# Fitting a helical minibinder to a HigB family toxin

This site on a type II toxin-antitoxin system HigB family toxin poses a mixed chemical problem. Its strands present isoleucine and tryptophan side chains among arginines and lysines, so a binder has to cover nonpolar surface while accommodating the charges around it.

Target sequence: MRVIAKRTLVRFWEVPGCEDAKAPLESWHDLVLKADWRSPQDVKAQIGNASICANNRVVFNIGGNKYRLVVEMQYRAGIAWVKFVGTHKRYDEIDVETINEY

Starting 75-residue minibinder: QSLLEQFQRALGDVRAAKQVAFELLERVADADDAGKELSEEAIRNADKLLRFAETEKRMSPEIPRAFENLARALQ

Folding the sequences together gives this model.
Amino acid sequence: MRVIAKRTLVRFWEVPGCEDAKAPLESWHDLVLKADWRSPQDVKAQIGNASICANNRVVFNIGGNKYRLVVEMQYRAGIAWVKFVGTHKRYDEIDVETINEY
Amino acid sequence: QSLLEQFQRALGDVRAAKQVAFELLERVADADDAGKELSEEAIRNADKLLRFAETEKRMSPEIPRAFENLARALQ
Repeated sequence: MRVIAKRTLVRFWEVPGCEDAKAPLESWHDLVLKADWRSPQDVKAQIGNASICANNRVVFNIGGNKYRLVVEMQYRAGIAWVKFVGTHKRYDEIDVETINEY
Repeated sequence: QSLLEQFQRALGDVRAAKQVAFELLERVADADDAGKELSEEAIRNADKLLRFAETEKRMSPEIPRAFENLARALQ
């Protein structure tokens, strides 16, 4: 699948204190580039701790439980759209169904 | 024939317009993979096109403008 936008992940791990997100986000990005997910079930089958949400959104755990990645999946187009990446604390403050942090 | 020309030809055919919008979104993904810095406006326009292509039954007046602006940003 294609990812929009990798720069959002890069800017996040360049935030002081978030540098340990780099390796797991790069692993996630590489996995998604190679994936052919056509449904939420395909995502869950490959990443069992992913959370399937409304509005074609999926929440991934990054760095164990330290970080959350919110992605809006367009399965027909083969696009994974990054909507939010942040600490678990920030994730508790957002609305997963509507967040848009480009 | 450019994607903008293809889109303009598809304005009377919502299904065809959606197909051209998906092709432009594929090019947005390509530009991002190549390390091109996409403006916030370009990303917002791409998001509008994605919602149009996925869910909308009609083409709102803002969609042709969003398409044109995004296509120019990728040139």

Every structure and binding outcome described here is a computational prediction, not a measurement. Each mutant is made from, and compared with, the working design, meaning the best variant so far.

## 1. Glu37Arg

Glu37Arg is expected to give a weaker binder. The binder's loop glutamate forms a salt bridge with target Arg7, and with arginine there the model finds no reliable binding arrangement. Repulsion between like charges is a plausible cause.

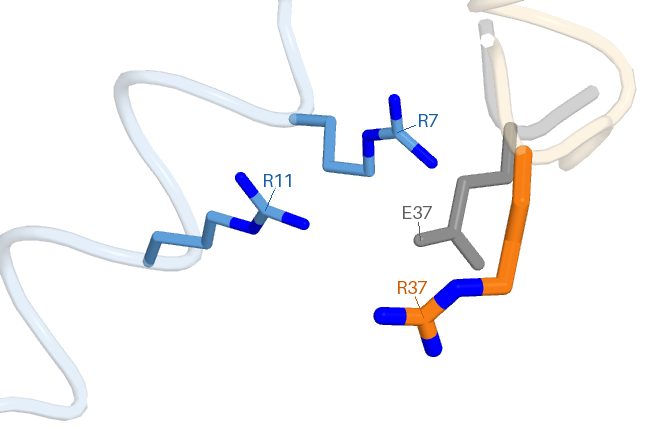
Glu37Arg, with the old side chain in gray, the new one in orange, and target Arg7 and Arg11 in blue. Throughout, dashed lines are the polar contacts of just the one model drawn; only those that persist from model to model count as bonds in the text.

## 2. Ala29Pro

Ala29Pro comes out behind in the prediction. Ala29, in the binder's second helix, rests against target Arg2 and Ile4. The mutant's placement is uncertain, but proline lacks a backbone amide hydrogen and may distort this helix.

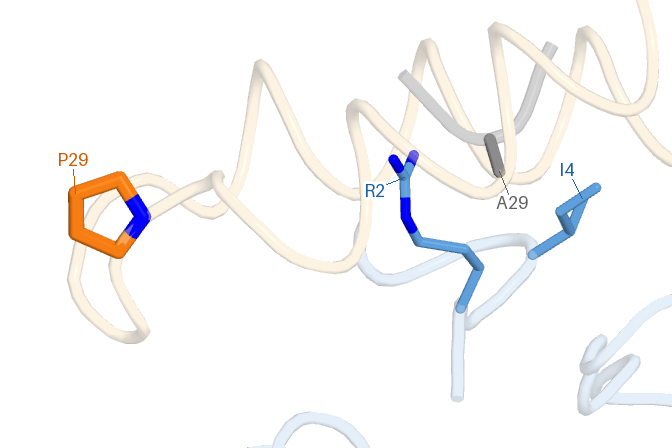
Ala29Pro, overlaid on the earlier design's pose, with target Arg2 and Ile4.

## 3. Asp32Met

The calculation disfavors Asp32Met. The second-helix aspartate touches target Ala5 and hydrogen-bonds to the backbone of target Lys6. Methionine is longer and a poor hydrogen-bond partner, but without a dependable model of the mutant complex, the cause remains open.

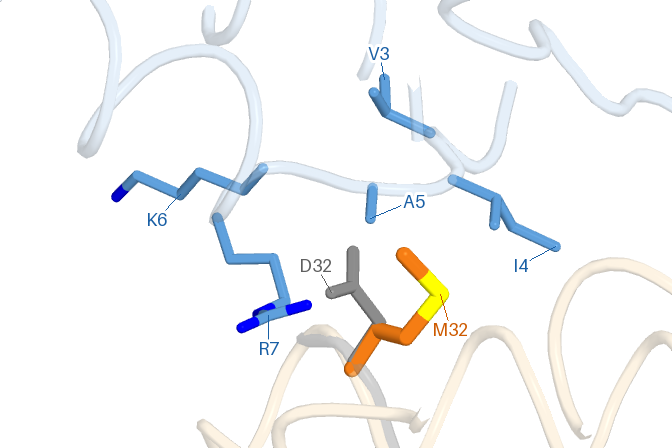
Asp32Met, overlaid on the earlier design's pose, with target Val3 through Arg7.

## 4. Ala29Gln

Predicted binding is reduced by Ala29Gln, and no convincing complex emerges. The space that alanine occupies against target Arg2 and Ile4 may be too tight for a longer, polar side chain.

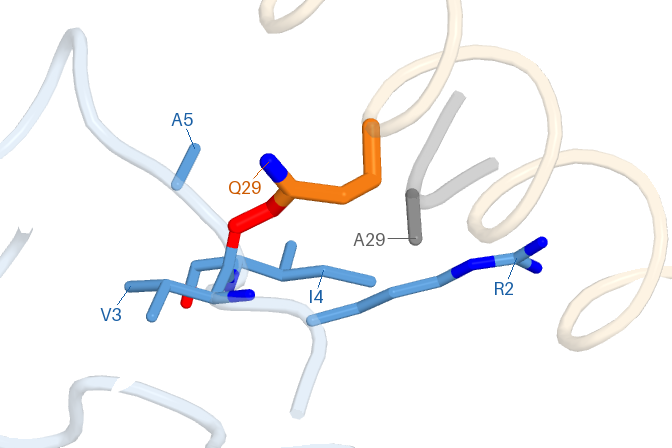
Ala29Gln beside target Arg2, Val3, Ile4 and Ala5.

## 5. Glu26Trp

Glu26Trp comes out ahead in the prediction and enters the working design. This second-helix position gives up its salt bridge with target Arg2. Tryptophan instead lies against target Arg2 and Ile79 and hydrogen-bonds to the backbone of target Ala77. Its indole offers both a broad face and a hydrogen-bond donor, which probably suits this partly polar patch.

Elsewhere, binder Asp30 and Asp32 gain packing on target Arg2 and Lys6, respectively. Binder Phe22 loses contact with target Gln74, binder Glu54 loses its hydrogen bond to that residue, and binder Val28 no longer touches target Ile4.

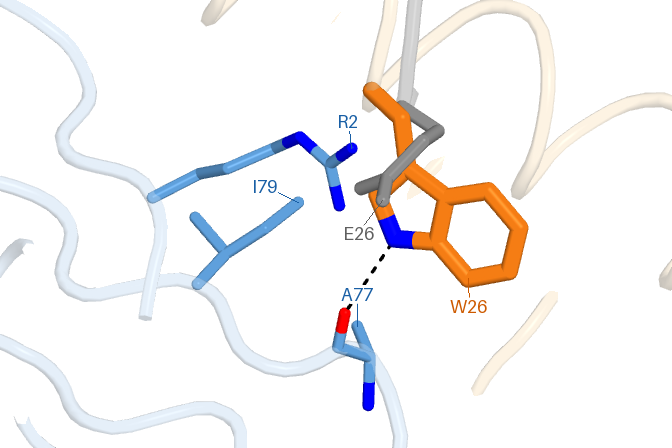
Glu26Trp with target Arg2, Ala77 and Ile79.

## 6. Ile43Lys

The Ile43Lys mutant is less likely to bind, by the model. Isoleucine in the binder's third helix sits against target Tyr102, whereas the mutant cannot be placed with confidence. A charged side chain may be a poor replacement at this hydrophobic contact.

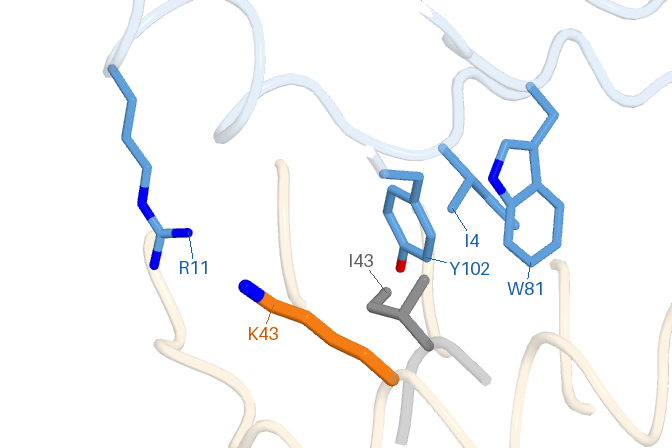
Ile43Lys with target Ile4, Arg11, Trp81 and Tyr102.

## 7. Ser39Glu

Ser39Glu is strongly disfavored by the calculation. The binder's loop serine only grazes target Arg7, and the mutant has no well-defined bound position. The contacts do not explain so large a loss, though serine may help shape the turn into the third helix.

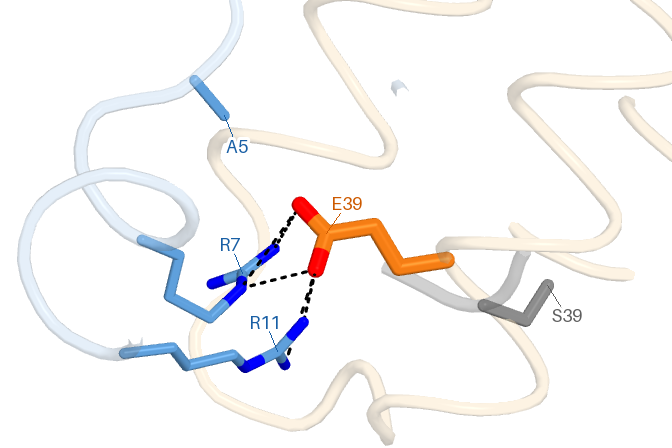
Ser39Glu near target Ala5, Arg7 and Arg11.

## 8. Ile43Trp

Predicted binding is essentially unchanged by Ile43Trp, so isoleucine stays. Tryptophan exchanges the contact with target Tyr102 for target Ile4, Ala5 and Arg7. Binder Trp26 gains packing on target Ala77, while binder Asp32 loses packing on target Lys6. The gains and losses appear to cancel.

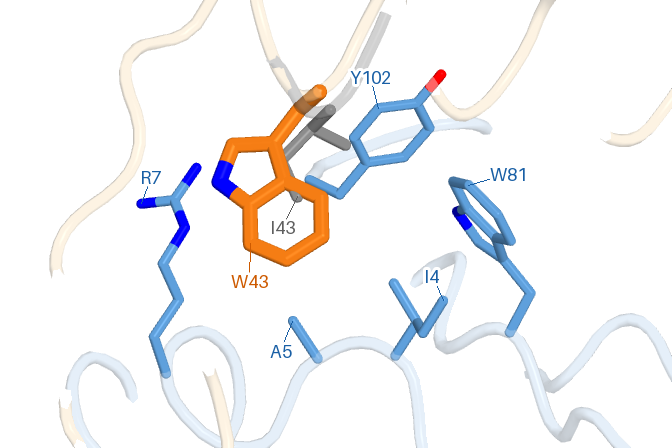
Ile43Trp among target Ile4, Ala5, Arg7, Trp81 and Tyr102.

## 9. Glu54Thr

Glu54Thr is favored by the calculation and is carried forward. Both side chains at this third-helix position touch target Gln74, although threonine lacks glutamate's hydrogen bond to the backbone of target Ala77. In the starting design the glutamate lies near target Glu72, so relief of charge repulsion is one possible explanation.

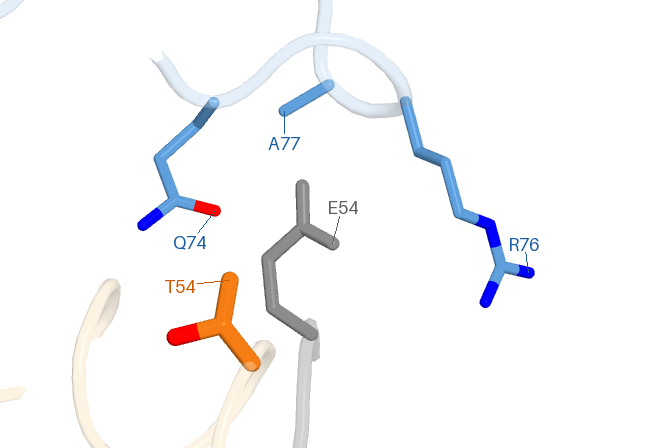
Glu54Thr with target Gln74, Arg76 and Ala77.

## 10. Ala29Glu and Asp30Glu

Together, Ala29Glu and Asp30Glu fall far behind in the prediction. In the working design, Ala29 meets target Arg2 and Ile4, while Asp30 lies against Arg2 and pairs with its charge. The mutant yields no trustworthy complex. Crowding at position 29 would fit the glutamine result, but neither substitution is tested alone.

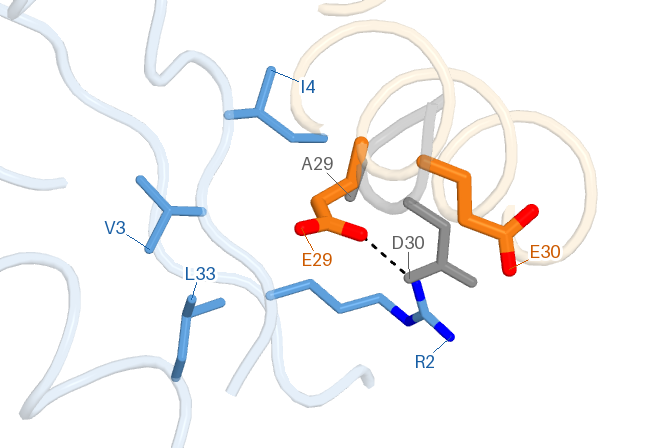
Ala29Glu and Asp30Glu with target Arg2, Val3, Ile4 and Leu33.

## 11. Asp32Leu

Asp32Leu comes out about level in the prediction and is not kept. Leucine still touches target Ala5 but loses aspartate's packing and backbone hydrogen bond with target Lys6. That bond therefore seems dispensable here, and its loss alone is unlikely to explain the methionine result.

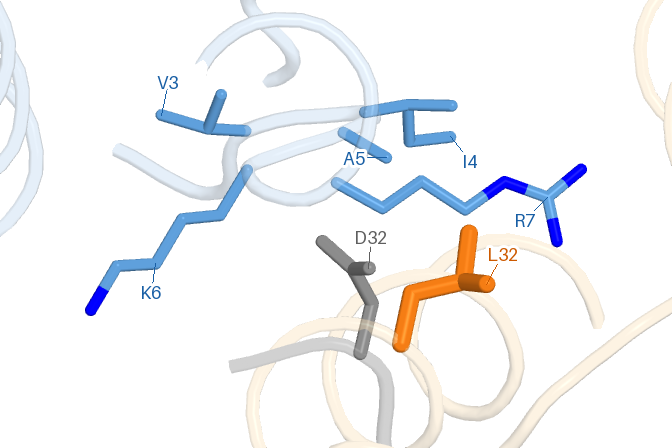
Asp32Leu alongside target Val3 through Arg7.

## 12. Leu25Tyr

Leu25Tyr is expected to make a much weaker binder. The second-helix leucine contacts target Ile79 in the working design, and the mutant's binding mode is unresolved. Tyrosine's rigid ring and hydroxyl may not fit this nonpolar space.

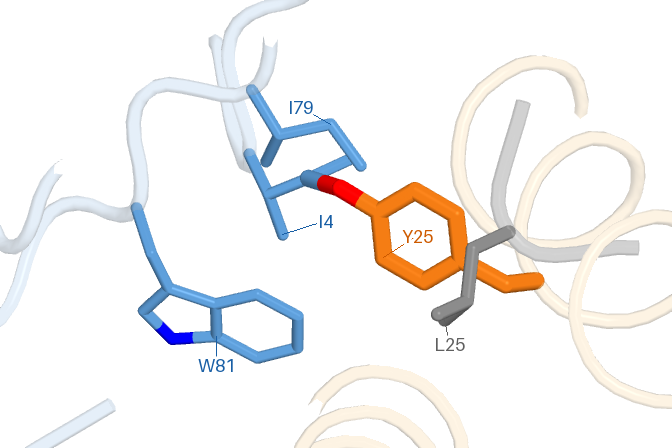
Leu25Tyr with target Ile4, Ile79 and Trp81.

## 13. Ala46Phe

Predicted binding improves with Ala46Phe, which joins the working design. From the third helix, alanine reaches only target Trp81, while phenylalanine also covers target Ile4 and Ile79. The ring probably fills spare room over these hydrophobic strand residues.

Binder Phe22 now touches target Arg76, binder Glu37 forms a salt bridge with target Arg11, and binder Asp32 shifts its packing from target Lys6 to Ile4. Binder Ala29 loses contact with target Ile4, and binder Asp47 loses its salt bridge with target Lys83.

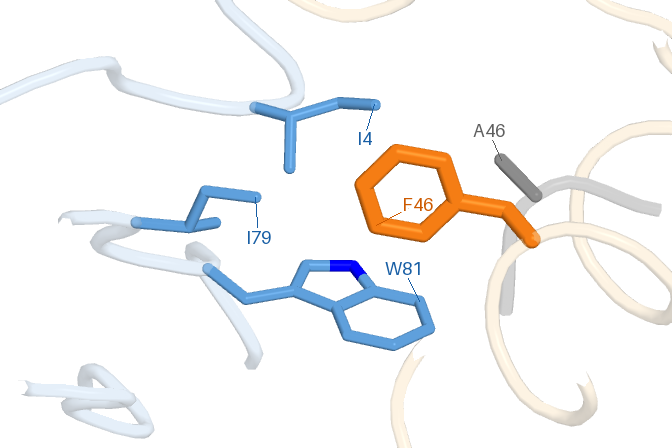
Ala46Phe with target Ile4, Ile79 and Trp81.

## 14. Trp26Tyr and Asp33Glu

The mutant carrying Trp26Tyr and Asp33Glu is less likely to bind, by the model. Tyrosine preserves tryptophan's contacts with target Arg2, Ile79 and Ala77. Further along the second helix, glutamate keeps aspartate's hydrogen bond to target His29, adding a salt bridge with target Lys6 and contact with target Leu33.

However, binder Phe22, Asp30 and Phe46 lose their packing on target Arg76, Arg2 and Ile79, respectively. These losses may outweigh the gains, but they cannot be assigned to either substitution.

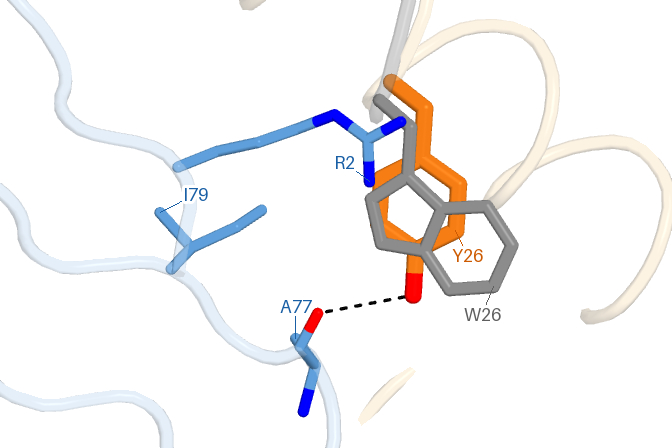
Trp26Tyr with target Arg2, Ala77 and Ile79.

## 15. Asp33Thr and Ile43Tyr

Asp33Thr with Ile43Tyr is expected to give a stronger binder, and both are kept. Threonine trades the hydrogen bond to target His29 for one to the backbone of target Val3. Isoleucine touches target Trp81 and Tyr102, whereas tyrosine leaves Trp81, retains Tyr102 and reaches target Ile4, Ala5 and Arg7. A salt bridge forms between binder Glu40 and target Arg7 as the one between binder Glu37 and target Arg11 disappears.

Unlike the earlier tryptophan at position 43, tyrosine spans both ends of the target chain. This may help, although the credit belongs to the pair.

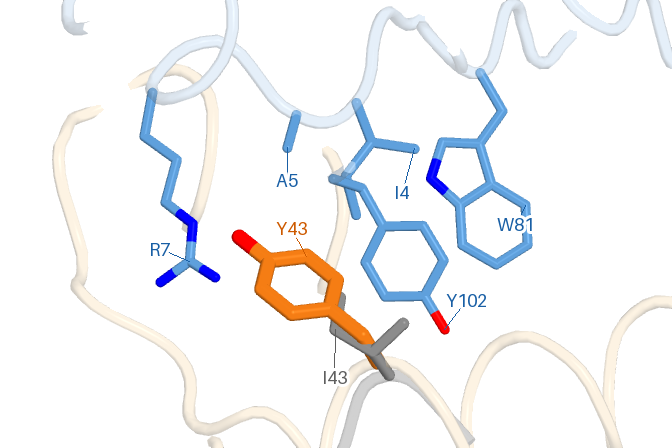
Ile43Tyr among target Ile4, Ala5, Arg7, Trp81 and Tyr102.

## 16. Ala29Leu

Ala29Leu sharply reduces predicted binding. Alanine touches only target Arg2 at this stage, and leucine adds target Ile4 and Ile79. Binder Glu40, Arg44 and Asp47 also gain contact with target Tyr102. Yet binder Trp26 and Thr33 lose their hydrogen bonds to the target backbone, and binder Asp30 no longer lies against target Arg2. The extra bulk may wedge the second helix out of position.

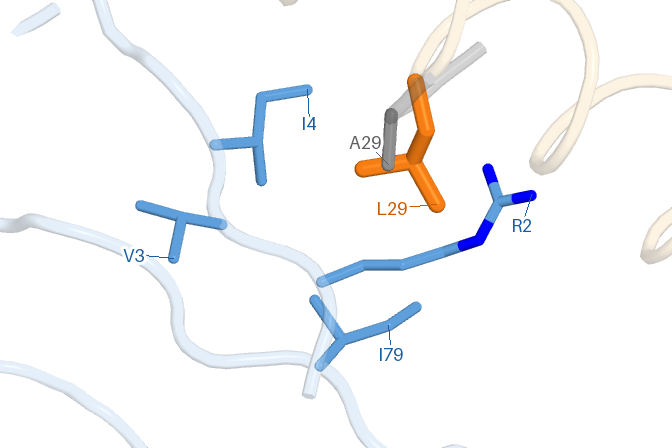
Ala29Leu with target Arg2, Val3, Ile4 and Ile79.

## What the predictions favor

The best variant is mutant 15, carrying Glu26Trp, Asp33Thr, Ile43Tyr, Ala46Phe and Glu54Thr. It comes out far ahead of the starting design in the prediction, and its interface is modelled with confidence.

Final sequence: QSLLEQFQRALGDVRAAKQVAFELLWRVADADTAGKELSEEAYRNFDKLLRFATTEKRMSPEIPRAFENLARALQ

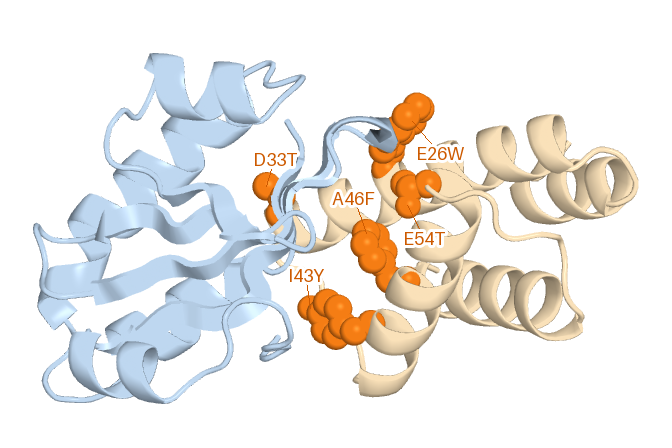
The final complex, with the target in pale blue, the binder in pale orange, and side chains that differ from the start as orange spheres.

The predictions favor aromatic side chains where there is room for them: tryptophan at binder position 26 against target Arg2 and Ile79, and phenylalanine at 46 over target Ile4, Ile79 and Trp81. Binder Tyr43 is favored in combination with Thr33, and a small, neutral threonine is preferred to glutamate at 54.

Polar contacts surround this core. Binder Trp26, Asp32 and Thr33 hydrogen-bond to the target backbone, while binder Asp30 and Glu40 pair with target Arg2 and Arg7.

The calculations favor keeping binder position 29 as alanine, since every replacement tried, alone or in a pair, falls behind. They also favor retaining Leu25, Glu37 and Ser39, and avoiding tyrosine at 25, methionine at 32, glutamate at 39 and positive charge at 37 or 43.